Interviewer: The target is the Sigma D regulator from Oceanospirillales.

Target sequence: MLEKCNSAKERWGGVHKMIDGWLNERQQLIVQFCNLTASRPLDPDAAPLAEQLQGFCQVMMDYCSAGHFEIYEQLVAEAREFDDGGVEYASAVVPKLDALTGKCVDFNDRYDGSCTLEQLGKLPADLSLLGEILEERFQLEDQLIERLHTIHRETVTD

Starting minibinder: SSRRMSDEEIEEALEEAIEYLRENGISPDVLKIAEELLEKLENGEFTPMDRTNAGMVLDSFFKYVQ

Here is the predicted structure of the unmutated complex.
Amino acid sequence: MLEKCNSAKERWGGVHKMIDGWLNERQQLIVQFCNLTASRPLDPDAAPLAEQLQGFCQVMMDYCSAGHFEIYEQLVAEAREFDDGGVEYASAVVPKLDALTGKCVDFNDRYDGSCTLEQLGKLPADLSLLGEILEERFQLEDQLIERLHTIHRETVTD
Amino acid sequence: SSRRMSDEEIEEALEEAIEYLRENGISPDVLKIAEELLEKLENGEFTPMDRTNAGMVLDSFFKYVQ
């Protein structure tokens, strides 16, 4: 009995640590997004726009990949153990996250590398739209984490 | 985010977030961004993109701060 409770607490804690690491990547993504969309600094040591944009795209794609290939799978596996409707919830939400990832990939394909001056002229509008995409994504991810993981905190610590 | 905060609500939330970040000495990049957003808001220079950036900062980093 006691070993079973400690084992469940350890598994929940391991997933929680993984989520914390992923949300730290989200923080870095938001910082880089804000730096791309802020007024241009006059700092001569700032990296060129093309380099900043490539770095941003790399962080964004790493974040999305970690979600799809690591985090969502762990959340679903944990939710399956509790058998409380979380797997069904995830089946409704994950396809929406897939669609938003497709839009992030489209942005990456346009800006991860050489692009024409015409394409760069569209960057402000594309960043504005990307901001809306990222906000929706983060809200869905937070709902998924809450429903599949966070609500079980008290259950495993009791 | 479909939730729209008033400029006054954003100002209060940024002030609280900045105070928290300064007191705890964490996330200097986020602190700098929050300070710049607050300055723009106070100076009447707050753009629609600044509003999006503030929303991301507040919703993702400080949703429990108020």
């Amino acid at each position: 009995m006691l070993e079973k409770c400690n084992s469940a607490k350890e598994r929940w804690g391991g997933v929680h640590k993984m989520i914390d690491g992923w949300l730290n990547e989200r923080q870095q993504l938001i910082v880089q997004f804000c730096n791309l969309t802020a007024s241009r600094p006059l700092d001569p040591d700032a990296a060129p726009l093309a380099e900043q944009l490539q770095g941003f795209c790399q962080v964004m794609m790493d974040y999305c990949s970690a979600g799809h290939f690591e985090i969502y799978e762990q959340l679903v596996a944990e939710a399956r153990e509790f058998d409380d409707g979380g797997v069904e919830y995830a089946s409704a939400v994950v396809p929406k996250l897939d669609a938003l990832t497709g839009k992030c990939v489209d942005f990456n394909d346009r800006y991860d590398g050489s692009c024409t001056l015409e394409q760069l002229g569209k960057l402000p509008a594309d960043l504005s739209l990307l901001g809306e995409i990222l906000e929706e994504r983060f809200q869905l991810e937070d709902q998924l984490i809450e429903r599949l993981h966070t609500i079980h905190r008290e259950t495993v610590t009791d | 985010s479909s939730r729209r905060m008033s400029d006054e609500e954003i100002e209060e939330a940024l002030e609280e977030a900045i105070e928290y970040l300064r007191e705890n000495g964490i996330s200097p990049d986020v602190l700098k961004i929050a300070e710049e957003l607050l300055e723009k808001l106070e100076n009447g220079e707050f753009t629609p993109m600044d509003r999006t950036n503030a929303g991301m900062v507040l919703d993702s980093f400080f949703k429990y701060v108020q």

Designer: Every structure and outcome here is computed by a model, not measured.

Interviewer: Would Asp29Phe/Lys40Asp be a step backward for this binder?

Designer: Yes, predicted binding worsens greatly. Phe29 rests on the target's Val31 as aspartate did, and Asp40 trades a faint touch on target Ser39 for a salt bridge to Arg40. But the binder's Ser27 and Val30 both lose target Gln27, so the binder may have shifted. Neither change can be blamed alone, and the starting design stays.

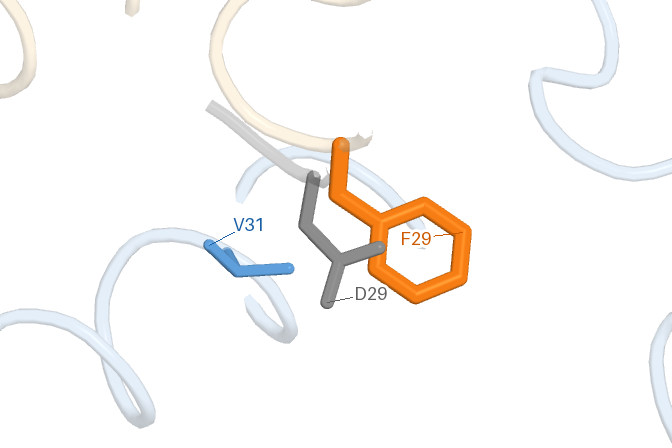
Asp29Phe beside target Val31, with the old side chain gray, the new one orange and target residues blue. Only one of the repeated predictions is pictured each time, with dashes for its possible hydrogen bonds; the description keeps to bonds found in a majority of the models.

Interviewer: Before I put Ser60Asp on the order sheet, does it hurt binding?

Designer: No, it is predicted to help. Serine, on the binder's third helix, only grazes the target's Arg26 and Ile30. Aspartate packs against target Gln27 and Ile30 and hydrogen-bonds to that glutamine, whose amide is a natural donor for a carboxylate. This becomes the running best.

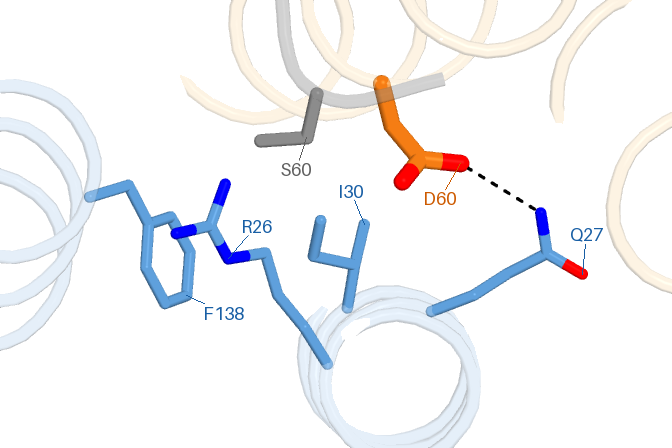
Ser60Asp with target Arg26, Gln27, Ile30 and Phe138.

Interviewer: Rate Val30Ile/Lys63Arg: helps, hurts, or neutral?

Designer: It helps in the model. On the binder's second helix, the larger Ile30 keeps target Gln27 and also reaches Val31. Arg63 gives up lysine's salt bridge to target Asp142 and lies against Leu23, still near the like-charged Arg26. Added nonpolar packing may explain the gain, though the credit can't be divided. Both changes carry forward.

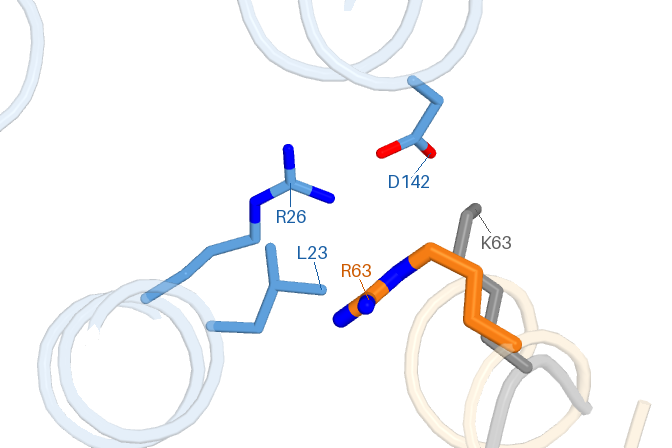
Lys63Arg with target Leu23, Arg26 and Asp142.

Interviewer: If Thr52Gln/Val57Thr were made, would binding suffer?

Designer: Yes, badly, by prediction, and the model cannot place the binder reliably. In the running best, Thr52 fits against the target's Gly131 and Glu135, while Val57 skims its Ile30 and Cys34. Glutamine may be too long for that spot, or threonine too polar for the other, but there are no dependable new contacts to judge by.

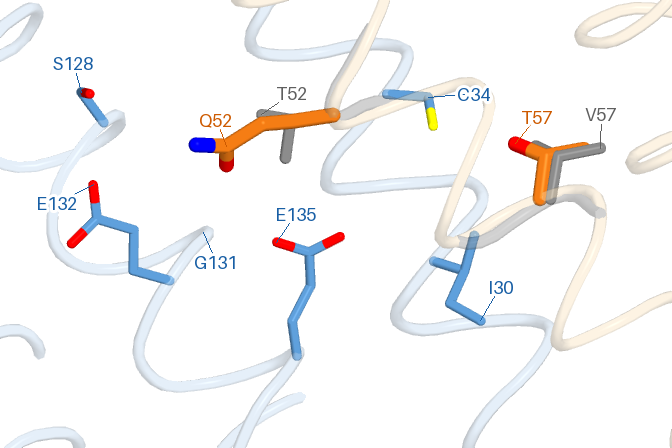
Thr52Gln/Val57Thr laid onto the earlier pose, near target Ile30, Cys34, Gly131 and Glu135.

Interviewer: Would Arg3Glu/Glu36Pro set the binder back?

Designer: Yes, modelled binding worsens. Position 3, in a loop, has no lasting target contact either way. Glu36 brushes target Arg40, whereas Pro36 packs on Leu42, and the binder's Asp29 gains a hydrogen bond to target Gln28. Proline may disturb the second helix, although the pair doesn't isolate that.

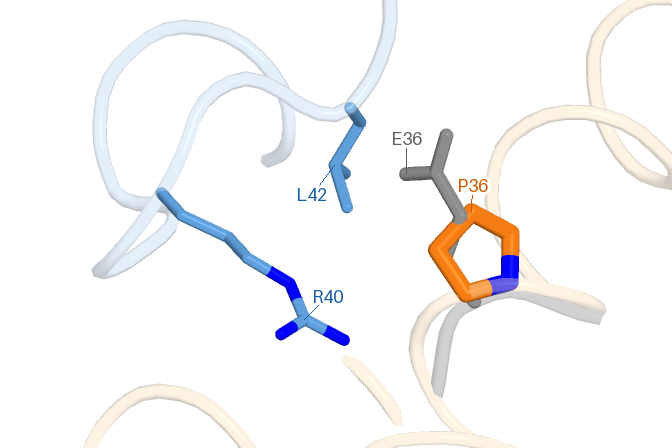
Glu36Pro with target Arg40 and Leu42.

Interviewer: Before I order Glu39Tyr, tell me: does it hurt?

Designer: No, the prediction is essentially neutral. Neither glutamate nor tyrosine at this second-helix position holds on to the target, so the ring apparently finds nothing to pack against. The running best keeps Glu39.

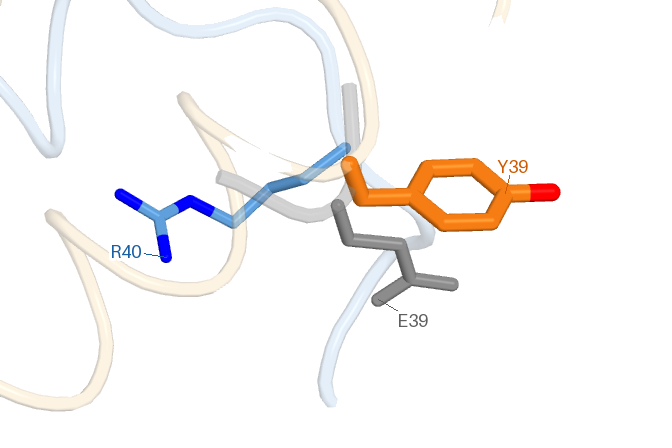
Glu39Tyr with target Arg40.

Interviewer: How would you rate Ile33Thr?

Designer: It hurts predicted binding severely. The binder's Ile33 covers the target's Val31 and Cys34, and threonine keeps only Cys34. A shorter, polar side chain probably leaves that hydrophobic patch poorly covered. Elsewhere, binder Met49 picks up target Leu127, and binder Asp59 comes close to the like-charged target Glu135.

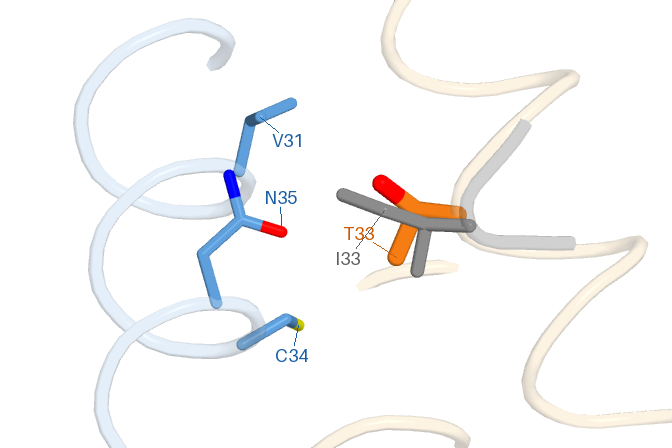
Ile33Thr with target Val31, Cys34 and Asn35.

Interviewer: If Met56Lys were made, would binding suffer?

Designer: Yes, the model predicts a large loss and settles on no trustworthy pose. Met56 reaches from the third helix in among the target's Ile30, Phe33, Gly131, Leu134 and Glu135. Lysine is similarly long and flexible, but burying its charge in this mostly nonpolar pocket is likely to be costly.

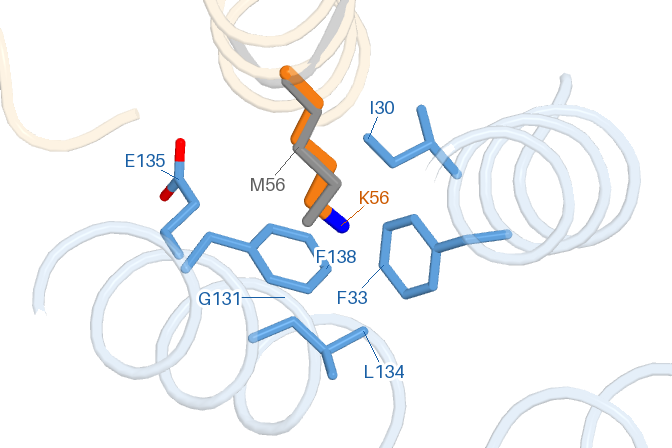
Met56Lys laid onto the earlier pose, among target Ile30, Phe33, Gly131, Leu134, Glu135 and Phe138.

Interviewer: Would Arg63Glu be a step backward?

Designer: Yes, computed binding worsens. Reversing the charge removes the repulsion from target Arg26, but glutamate ends up near the acidic Asp142 and loses arginine's packing on Leu23. It seems to exchange one repulsion for another while giving up a useful contact.

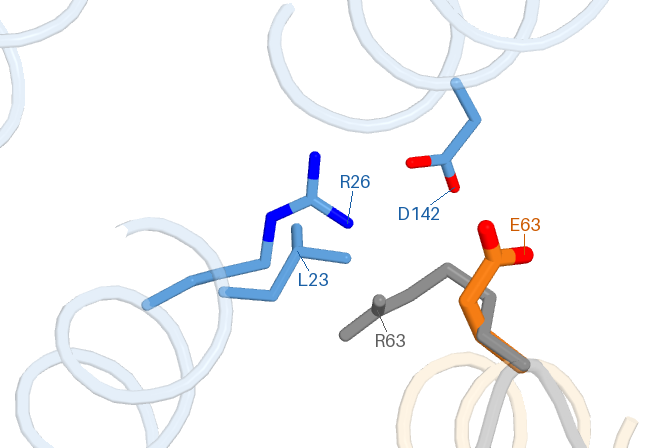
Arg63Glu with target Leu23, Arg26 and Asp142.

Interviewer: Before Glu39Asn goes on the order sheet, does it hurt binding?

Designer: No, it is expected to make little difference. Like glutamate and tyrosine, asparagine has no steady partner on the target. The binder's Met49 gains contact with target Leu127, without evident benefit, and the running best is unchanged.

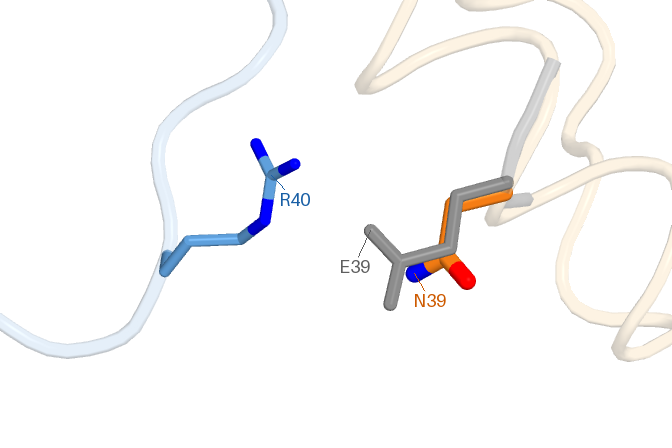
Glu39Asn with target Arg40.

Interviewer: Rate Asp60Pro: helps, hurts, or neutral?

Designer: It hurts greatly in the model. Proline touches target Ile30 but loses both the hydrogen bond and the packing with Gln27. Lacking a backbone amide hydrogen, it may also bend the third helix. The binder's Asp59 now sits near target Asp142, another negative charge.

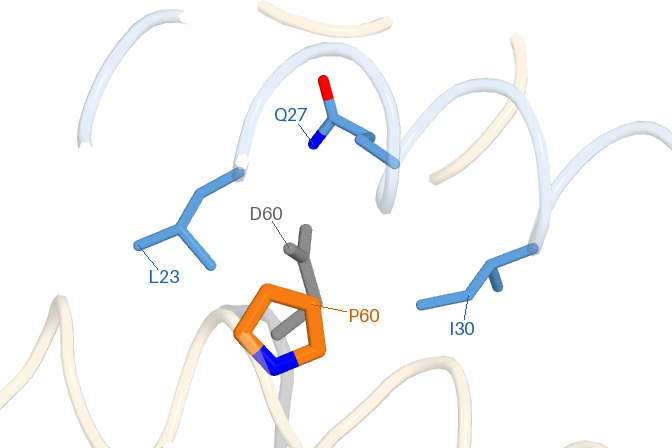
Asp60Pro with target Leu23, Gln27 and Ile30.

Interviewer: With Ile30Lys in the binder, would binding suffer?

Designer: Yes, a steep drop is predicted. Isoleucine sits snugly on the target's Gln27 and Val31, while lysine hardly meets either. A flexible, charged side chain probably favors water over this surface.

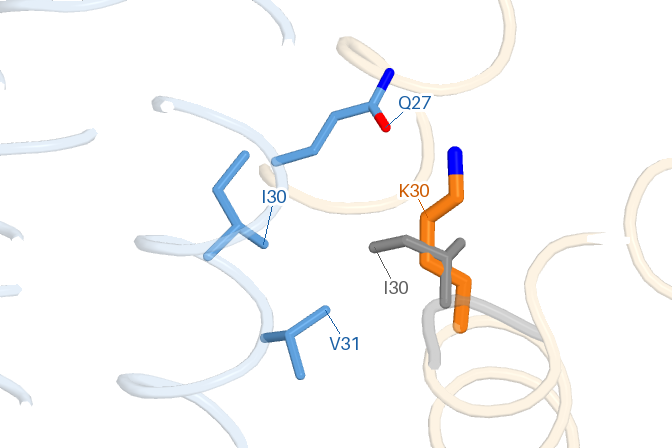
Binder Ile30Lys with target Gln27, Ile30 and Val31.

Interviewer: Would Thr52Ala be a step backward?

Designer: Yes, predicted binding weakens. Alanine loses threonine's fit against target Gly131 and only grazes Glu135. Glycine has no side chain, so the binder presumably has to supply the bulk here. A new hydrogen bond from binder Tyr64 to target Gln27 doesn't compensate.

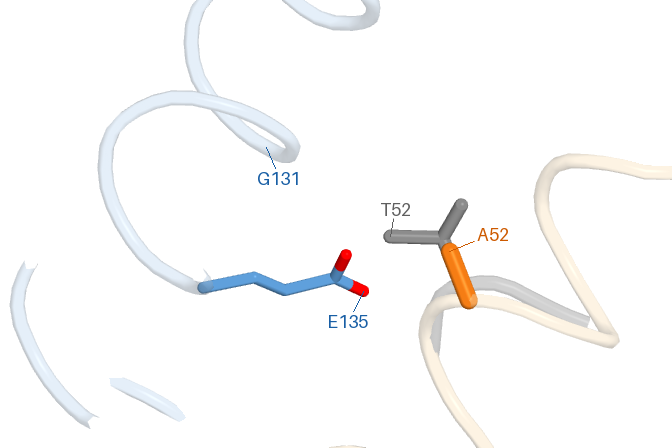
Thr52Ala with target Gly131 and Glu135.

Interviewer: Before I order the binder with Ile30Ala, does that hurt?

Designer: Yes, modelled binding suffers heavily. Alanine loses target Gln27 and scarcely reaches Val31. Since it adds no charge, this result and the lysine one together suggest that what matters is filling the space with a nonpolar side chain.

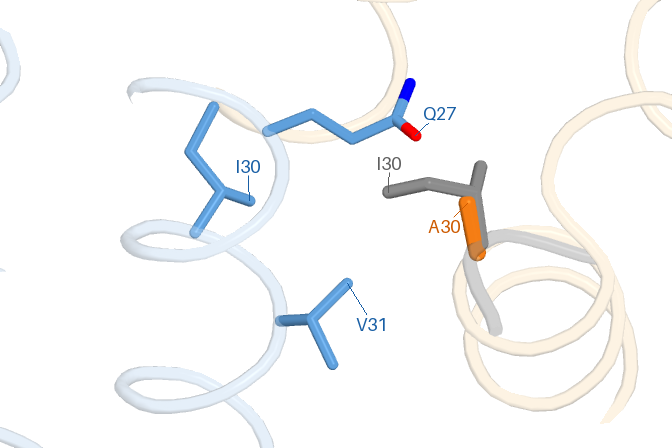
Binder Ile30Ala with target Gln27, Ile30 and Val31.

Interviewer: Rate Asp59Arg: helps, hurts, or neutral?

Designer: It helps, by prediction. Aspartate makes no steady contact from this third-helix position. Arginine lies along the target's Phe138 and Gln139 and forms a salt bridge with Asp142, so both its length and its charge appear useful.

The neighbors adjust too. Binder Met56 gains target Phe138, and binder Arg63 leaves target Arg26 while hydrogen-bonding to Asn24 and the Leu23 backbone. Binder Asp60 does lose its packing on target Ile30. This variant is the new running best.

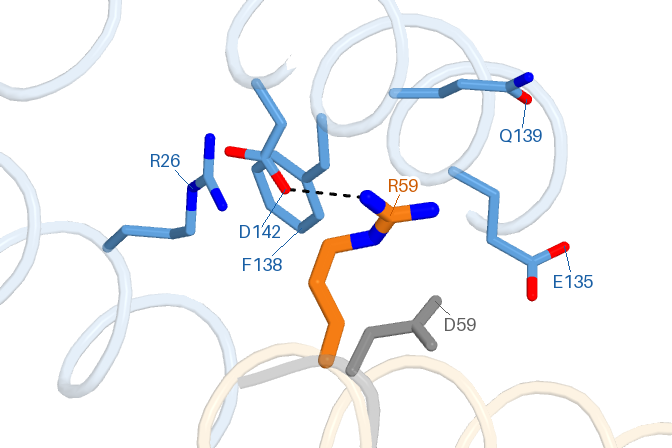
Asp59Arg with target Arg26, Glu135, Phe138, Gln139 and Asp142.

Interviewer: If Asp60Ala/Arg63Asn were made, would binding suffer?

Designer: Yes, in the model it would. Ala60 gives up target Gln27 and merely brushes target Ile30. Asn63 still packs on target Leu23, but its hydrogen bonds go to Arg26 and Asp142 instead of Asn24 and the Leu23 backbone. Binder Tyr64 packs on target Gln27, while binder Met56 loses target Phe138. The new contacts seem not to repay the old, though either change could be responsible.

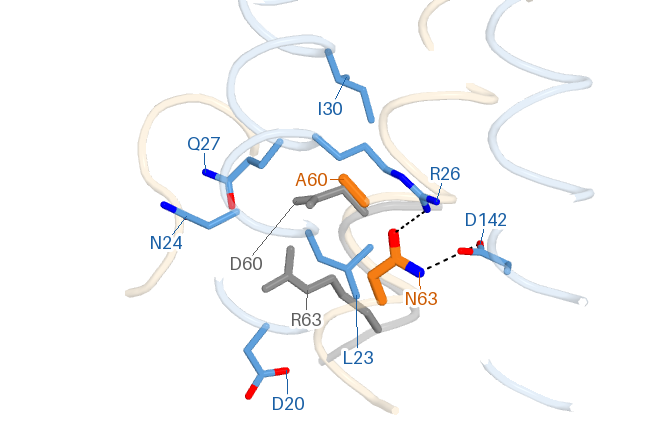
Asp60Ala/Arg63Asn with target Leu23, Asn24, Arg26, Gln27, Ile30 and Asp142.

Interviewer: Would Asp29Ile/Lys40Tyr be a step backward?

Designer: Yes, a large one in predicted binding. Ile29 keeps the contact with target Val31. In the running best, Lys40 hydrogen-bonds to the side chain and backbone of Ser39, in a target loop. Tyrosine replaces those bonds with packing on Ser39 and Arg40, and binder Asp50 bonds to Ser39 instead. Losing lysine's bonds may matter, but so may removing the charge at position 29.

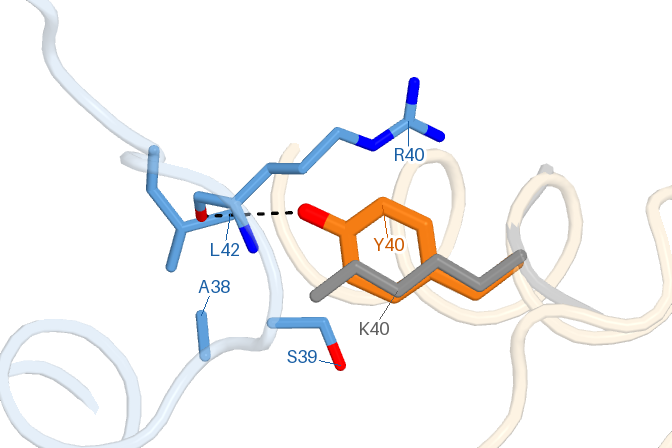
Lys40Tyr with target Ala38, Ser39, Arg40 and Leu42.

Interviewer: Before I put Asp50His on the order sheet, does it hurt?

Designer: No, computed binding is about level. Aspartate, on the third helix, only just touches target Ser39, and histidine makes no lasting contact, so there seems little to lose. Asp50 stays.

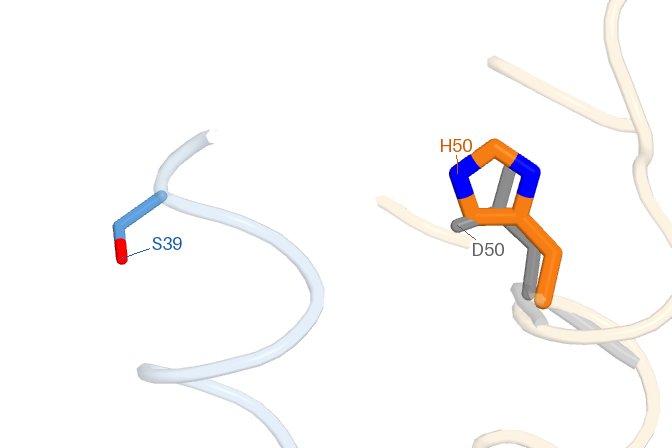
Asp50His with target Ser39.

Interviewer: Rate Met49Phe: helps, hurts, or neutral?

Designer: Neutral, as predicted by the model. Both side chains pack on the target's Thr37 and Ser128, but phenylalanine exchanges methionine's contact with Phe33 for Pro124 and Leu127. That looks like an even trade of nonpolar surface, and Met49 remains.

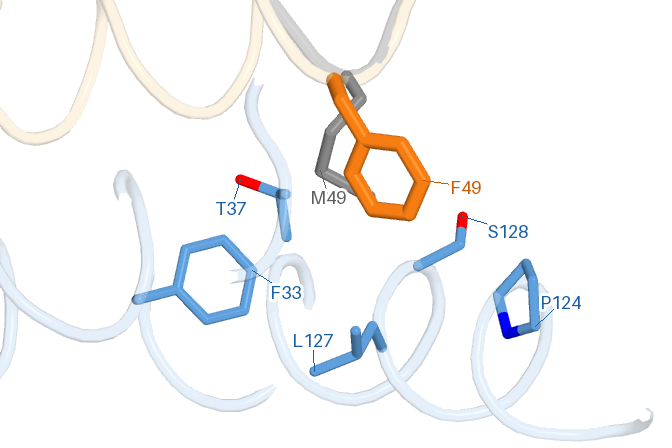
Met49Phe with target Phe33, Thr37, Pro124, Leu127 and Ser128.

Interviewer: Which design comes out best overall?

Designer: The one carrying Val30Ile/Asp59Arg/Ser60Asp/Lys63Arg. Its predicted binding is far better than the starting design's, and its modelled interface is confident.

Final sequence: SSRRMSDEEIEEALEEAIEYLRENGISPDILKIAEELLEKLENGEFTPMDRTNAGMVLRDFFRYVQ

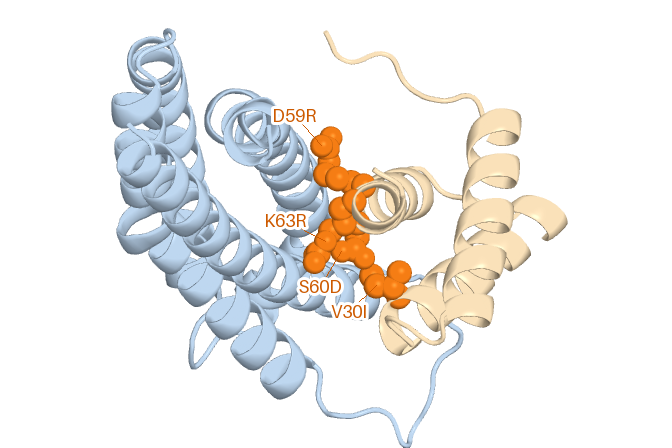
The final complex, with the target pale blue, the binder pale orange and side chains that differ from the start as orange spheres.

Interviewer: What does this target want from a binder?

Designer: The predictions favor a well-filled nonpolar center. The binder's Met56 occupies the pocket around target Ile30, Phe33, Leu134 and Phe138, while its Ile30 and Ile33 cover target Gln27, Val31 and Cys34. Threonine suits position 52, against target Gly131, and position 49 accepts methionine or phenylalanine. Binder Asn53, never varied, hydrogen-bonds to target Thr37.

Around that center, they favor matched polar partners: aspartate at 60 for target Gln27, arginine at 59 for target Asp142 and Phe138, and arginine at 63 for target Leu23 and Asn24. Binder Asp29 and Lys40 are safest kept, though they were only changed together, while positions 39 and 50 tolerate the changes tried.

The predictions argue against shrinking the central side chains or making them charged or polar, against proline in the contacting helices, and against an acidic residue near target Asp142.